Our target was a bacterial DUF1599 domain-containing protein.

Target sequence: MDKIHEHYKMCKNLNDLYKSKNHDYGDSFGETFKKLGVISAVTRITDKVNRLQSLATKEQLVNDESIKDTLMDLANYSIMTLIELEGEKEHED

Starting minibinder sequence: NRFDNIVTHVINSLKDYPKYKDEPIYYLEKAQKYGKEGKKEEAKKYVRKFIDAMKKSGVKDGDKNPDGYSYSVYELFAEALLKLLD

Backbone model:
């Protein structure tokens, strides 16, 4: 297994998921970030971490798809936060 | 202002929660009122009352409340509100 290539493939999957959700729901994350600041992103990330903790510790028969879905959302929230932070930095600099 | 925006957001998230949210919403409304009046210590008092009421309500951590937040997330909102009043 070439993990560098697999990492690239996962980044492509994350982008595909983001495109799909952005098409369906628009940029509500960015709009909320502008209104509430970084706390809006931190709270979304915290919810996904709490979900992962529940899946890992409280459920006997964990579905791998549930963990994967949660991790994909968490990763995209992190990337989306970086995008919003870059937007703020551009206007400050 | 950011304090008001966060309070309104949290109130709206509680309206969709299926259990008794009247007390936490009342405290957030009081915090918002006193914050607008510049009464920072009174606003902080009601932010603390809000999170105490959430603790008593039985809101749990996890992804089981898709229309609302878990308790630890409401704690994060409360801490952000307190910081904004400093």
């Amino acid at each position: 297994m070439d993990k560098i290539h697999e990492h690239y493939k996962m980044c492509k999957n994350l982008n595909d998921l983001y495109k799909s959700k952005n098409h369906d729901y628009g940029d509500s994350f960015g709009e909320t970030f502008k209104k509430l600041g970084v706390i809006s992103a931190v709270t979304r990330i915290t919810d996904k971490v709490n979900r992962l903790q529940s899946l890992a510790t409280k459920e006997q028969l964990v579905n791998d798809e549930s963990i994967k879905d949660t991790l994909m959302d968490l990763a995209n929230y992190s990337i989306m936060t970086l995008i919003e932070l870059e937007g703020e930095k551009e206007h400050e600099d | 202002n950011r304090f008001d925006n966060i309070v309104t957001h949290v109130i709206n998230s509680l309206k969709d929660y299926p259990k008794y949210k009247d007390e936490p919403i009342y405290y957030l409304e009081k915090a918002q009122k006193y914050g607008k009046e510049g009464k920072k210590e009174e606003a902080k008092k009601y932010v603390r009352k809000f999170i105490d009421a959430m603790k008593k309500s039985g809101v749990k951590d996890g992804d089981k409340n898709p229309d609302g937040y878990s308790y630890s997330v409401y704690e994060l909102f409360a801490e952000a509100l307190l910081k904004l009043l400093d």

Every structure and outcome here was computed from predictions of the binding interface, and nothing was measured.

## Trial 1: V73S

We began in the binder's fourth helix with V73S, replacing a valine that rested against target T43, T46 and D47. The variant ranked better and became the incumbent, the design to beat. Serine still touched T43, but now hydrogen-bonded to its backbone and to D47. A small hydroxyl probably suited this polar patch better than valine's methyl groups. Binder Y69 also gained contact with target T43, and binder F77 with target I39.

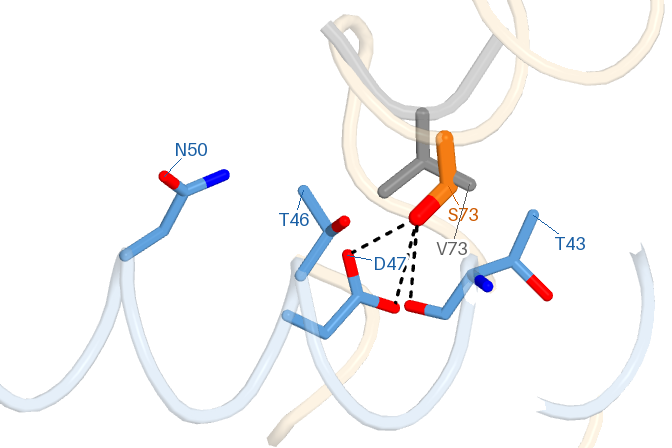
V73S, with the old side chain in gray, the new one in orange, and target T43, T46, D47 and N50 in blue. Each close-up shows one of several predicted models, with close polar atoms joined by dashes; a bond that most other predictions lack is treated as absent in the text.

## Trial 2: N5G/G68R

Binder N5, in the first helix, hydrogen-bonded to the backbone of target K35, while loop residue G68 grazed target R44 and D47. N5G/G68R was expected to hurt. Glycine lost the hydrogen bond, and arginine only brushed D47. The missing bond and glycine's poor fit to helices were plausible costs, though neither substitution was tested alone.

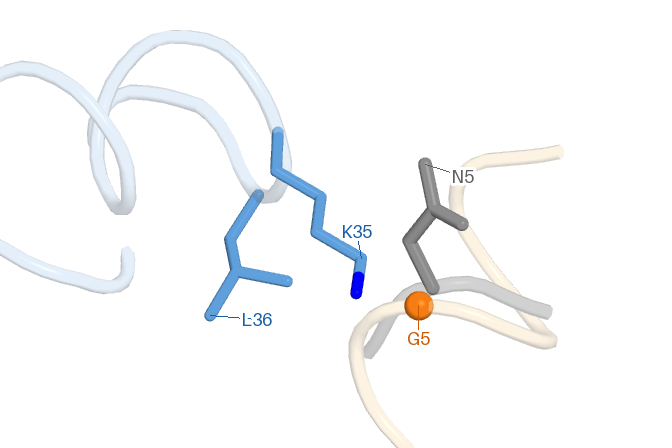
N5G beside target K35 and L36.

## Trial 3: N12D/E29K/Y69F/L84I

Of these four binder positions, only the loop's Y69 had steady partners, target T43 and R44. The combination ranked worse. Phenylalanine kept R44 but lost T43, and the other three stayed off the interface. Perhaps the tyrosine hydroxyl helped seat the ring, but the other substitutions may have contributed.

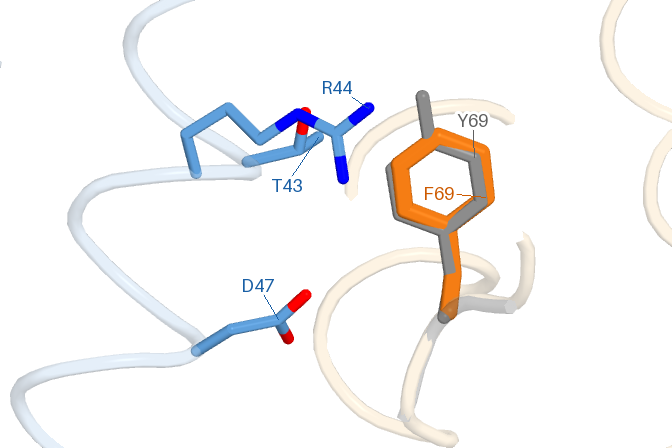
Y69F with target T43, R44 and D47.

## Trial 4: N5H/Y69Q

Next, N5H/Y69Q replaced the binder asparagine bonded to target K35 and the tyrosine lying against target T43 and R44. This pair ranked below the incumbent. The binder could not be placed confidently, so we could only suspect that it missed the short amide, the aromatic ring, or both.

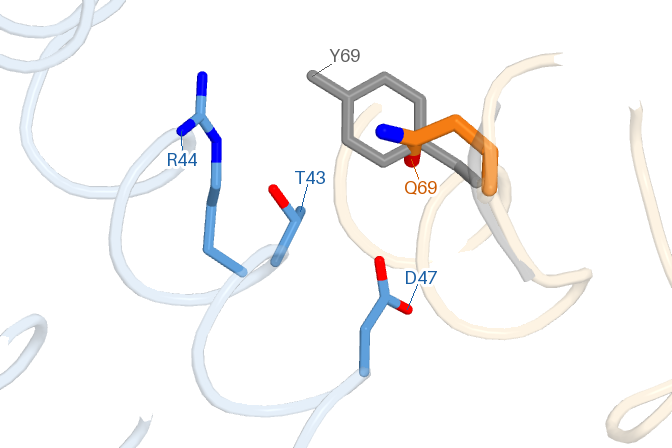
Y69Q near target T43, R44 and D47.

## Trial 5: L76Y/F77Y

In the binder's fourth helix, L76 touched target T43 and T46, and its neighbor F77 touched target I39 and T43. With tyrosine at both positions, the design ranked far worse. No reliable binding arrangement emerged. The extra bulk and hydroxyls may have been hard to fit into a close, largely nonpolar contact.

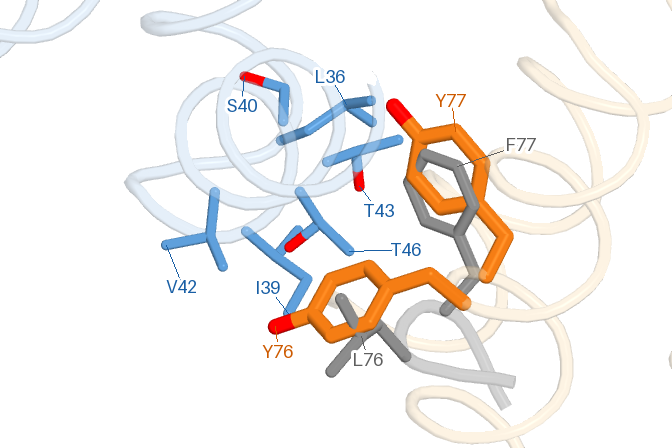
L76Y/F77Y facing target I39, V42, T43 and T46.

## Trial 6: H9Y/S13E/K64P/E79Q

Here H9, in the binder's first helix, leaned on target L36, while S13, K64 and E79 had no consistent partners. Together, the substitutions were expected to help, and all four were kept. Y9 reached target T32 as well as L36, and the loop's P64 met target R51. Binder E13 and Q79 made no steady contact, while binder R2 gained a hydrogen bond to the target's K35 backbone. A broader ring or a stiffer loop could have explained the gain.

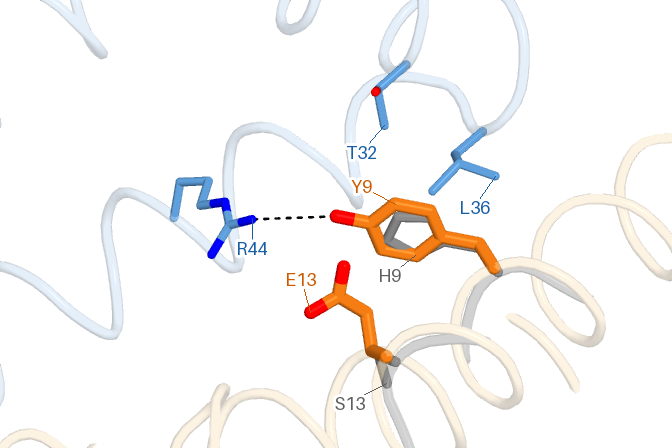
H9Y/S13E with target T32, L36 and R44.

## Trial 7: S73L/L76S

Now consider a swap within the binder's fourth helix. S73 hydrogen-bonded to target D47 and the T43 backbone, while L76 lay against target T43 and T46. S73L/L76S was expected to hurt badly, and left the binder's placement uncertain. It probably put a greasy group where hydrogen bonds were needed while removing nonpolar contact a turn away.

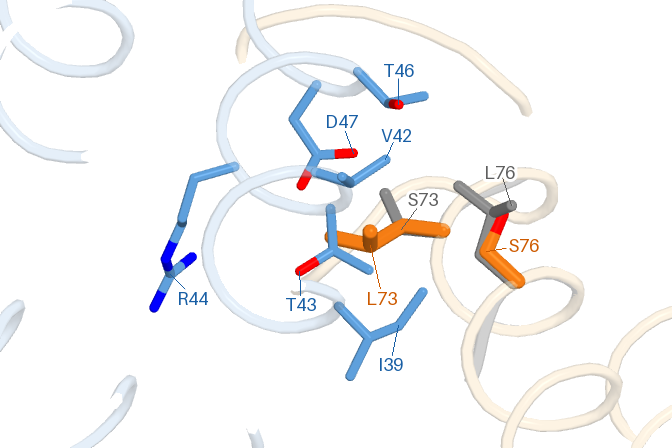
S73L/L76S overlaid on the earlier design's pose, near target T43, T46 and D47.

## Trial 8: S72D/L82I

In the same binder helix, S72 only skimmed target T46 and N50, and L82 had no steady contact. S72D/L82I ranked better and became the incumbent. Aspartate hydrogen-bonded to N50, plausibly because its carboxylate reached farther toward that amide, while I82 stayed off the interface. The binder's loop contacts changed too, complicating the credit: the D67 backbone bonded to target R44, Y69 lost a hydrogen bond to R44, and P64 left target R51.

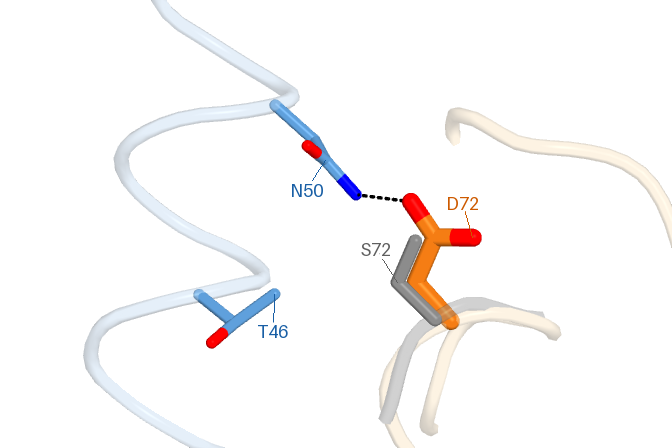
S72D beside target T46 and N50.

## Trial 9: R2T/N5S

Back in the first helix, binder R2 lay against target L36 and hydrogen-bonded to the backbones of K35 and L36. Binder N5 also bonded to the K35 backbone. R2T/N5S ranked far worse, with no dependable model of the complex. Both replacements were polar, but they may have been too short to reach that backbone.

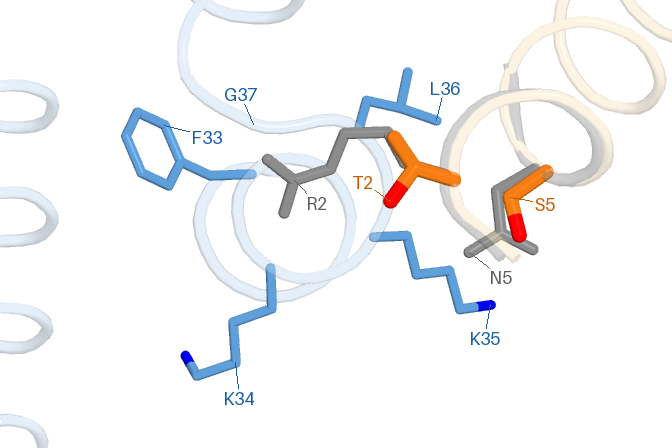
R2T/N5S overlaid on the earlier design's pose, beside target K35, L36 and G37.

## Trial 10: I6W

Binder I6, also in the first helix, nestled against target L36. On its own, I6W was expected to hurt greatly. The prediction could not settle on a placement, and the likeliest explanation was that tryptophan's large ring overfilled the space between the helices.

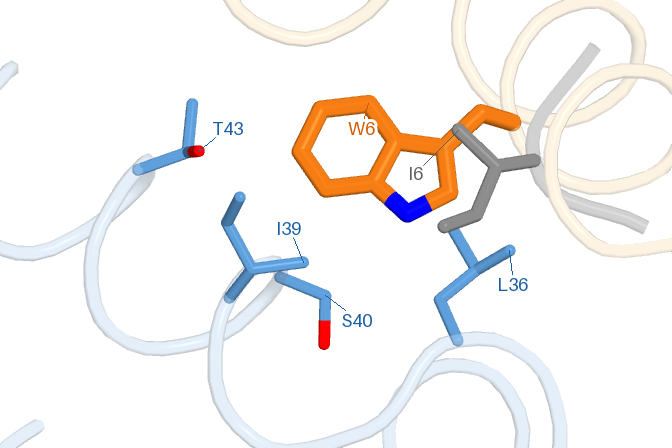
I6W with target L36, I39, S40 and T43.

## Trial 11: R2K/E29N

This pair replaced binder R2, bonded to the backbone at target K35 and L36, and binder E29, which had no steady partner. It ranked worse. Lysine still touched L36 but made neither hydrogen bond, and N29 remained off the interface. That suggested that arginine's branched set of hydrogen-bond donors mattered beyond its positive charge.

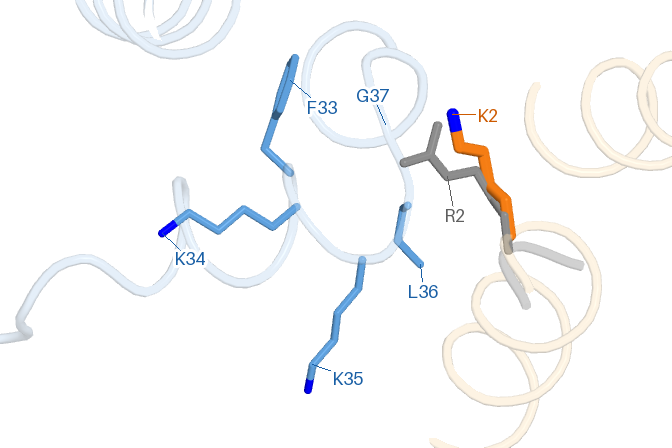
R2K near target K35, L36 and G37.

## Trial 12: R2E/D61Q/G68H/Y69M

Alongside binder R2, the partner of target K35 and L36, three binder loop residues changed. D61 had grazed target N50, G68 had brushed R44 and D47, and Y69 had rested on T43 and R44. The variant ranked far below the incumbent and gave no trustworthy contacts. Glutamate's inability to donate hydrogen bonds to backbone carbonyls was one possible cause, and the lost tyrosine ring another.

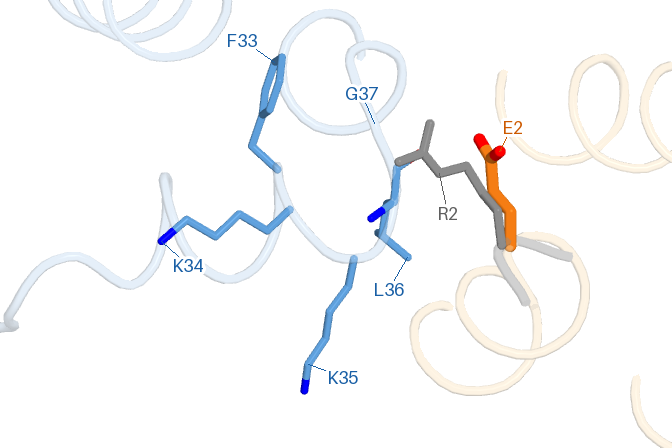
R2E alongside target K35, L36 and G37.

## Trial 13: Y27N/D61N

Binder Y27, in the second helix, had no steady target contact, and the loop's D61 scarcely reached target N50. Changing both to asparagine was expected to help, and the pair was carried forward. N61 sat against N50 and hydrogen-bonded to it, although binder D67 lost its bond to target R44. An amide, able both to donate and to accept, may have matched N50 better. N27 gained no partner, but an indirect effect remained possible.

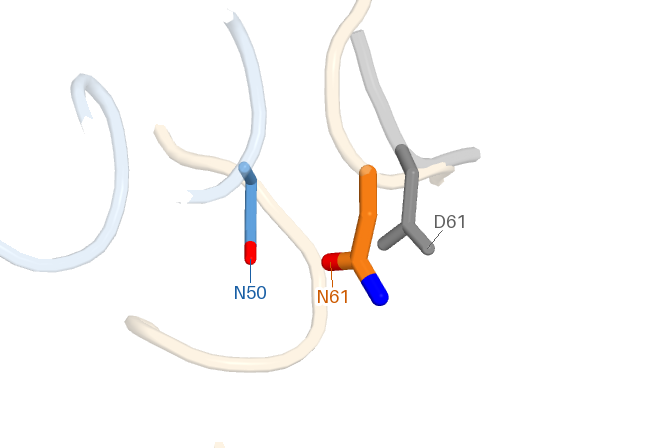
D61N beside target N50.

## Trial 14: F77T

F77T removed the binder ring spanning target I39 and T43. This single substitution ranked far worse. Threonine hardly reached either residue, and binder Y69 lost its packing against target T43 and R44, though binder S70 gained contact with target N50. The ring seemed both to cover nonpolar surface and to support the neighboring interface.

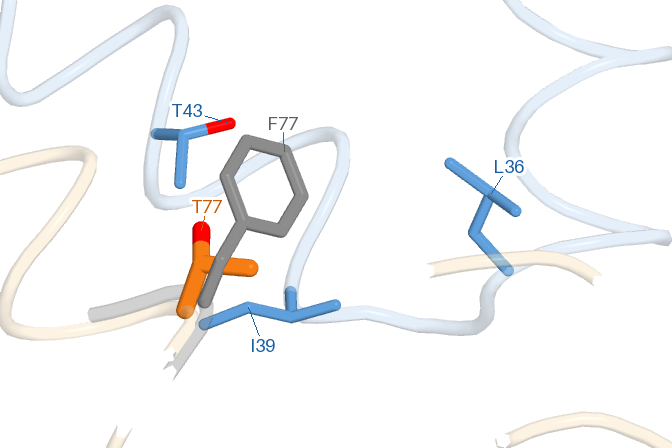
F77T with target L36, I39 and T43.

## Trial 15: N61R/A80L

Binder N61 hydrogen-bonded to target N50, and A80, in the binder's fourth helix, touched target I39. Enlarging both through N61R/A80L was expected to hurt severely. Without a reliable pose, contacts could not explain the result, but crowding at either site was plausible.

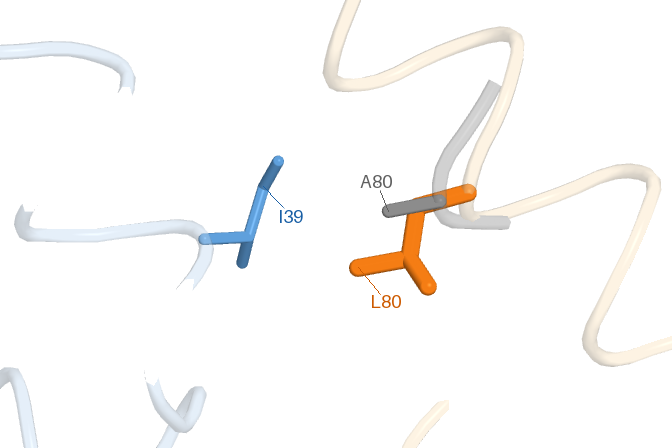
A80L next to target I39.

## Trial 16: Y9E/Y69G

Binder Y9 covered target T32 and L36, while binder Y69 lay against target T43 and R44, again hydrogen-bonding to R44. Y9E/Y69G ranked far worse, and the binder's position became uncertain. Removing both rings probably stripped away contact surface, and glycine may also have loosened the loop.

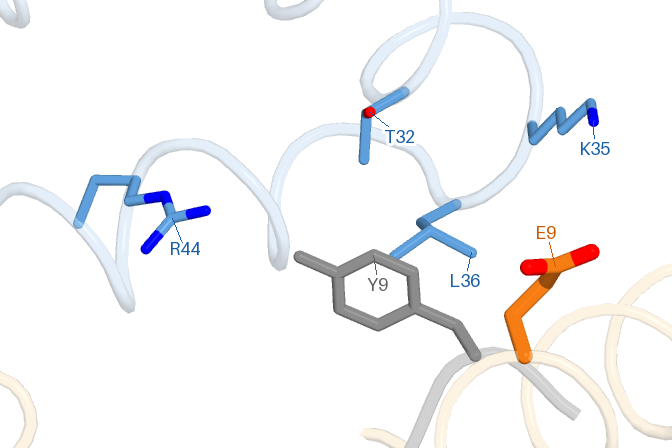
Y9E overlaid on the earlier design's pose, with target T32, K35, L36 and R44.

## What the predictions favored

The best design was the incumbent from trial 13, which ranked far better than the start. It carried H9Y/S13E/Y27N/D61N/K64P/S72D/V73S/E79Q/L82I.

Final sequence: NRFDNIVTYVINELKDYPKYKDEPIYNLEKAQKYGKEGKKEEAKKYVRKFIDAMKKSGVKNGDPNPDGYSYDSYELFAQALIKLLD

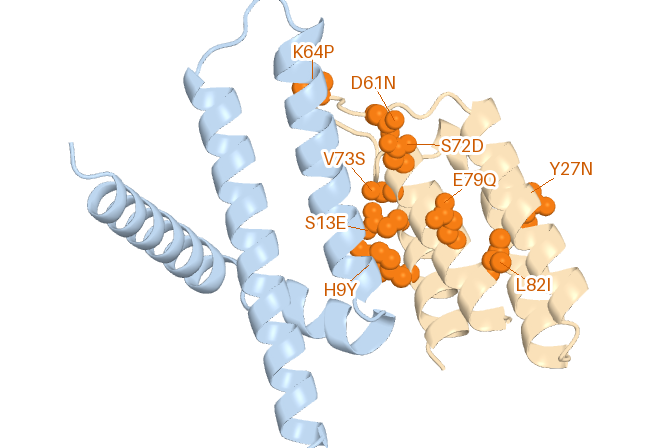
The final complex, with the target in pale blue, the binder in pale orange, and side chains that differ from the start as orange spheres.

So what did this target want? Around its K35 and L36, the predictions favored binder side chains that could hydrogen-bond to the backbone, R2 and N5, supported by a medium-sized hydrophobe, I6, and an aromatic ring, Y9. Along target I39, T43 and T46, they favored closely fitted nonpolar groups: the binder's aliphatic L76, aromatic F77 and small A80.

At target D47 and N50, they favored short hydrogen-bonding side chains, namely binder N61, S70, D72 and S73. In the binder's loop, Y69 offered a ring and a hydrogen bond to target R44, while P64 and the G62 backbone met target R51.

The clearest evidence came from single substitutions, which favored serine over valine at binder position 73 and argued against tryptophan at 6 or threonine at 77. Less directly, the combined substitutions argued against replacing binder R2, N5 or Y69, or adding bulk at 73, 76, 77 or 80. Overall, the predictions favored compact polar groups at the target's polar patch and nonpolar groups sized to fit the surface beside it.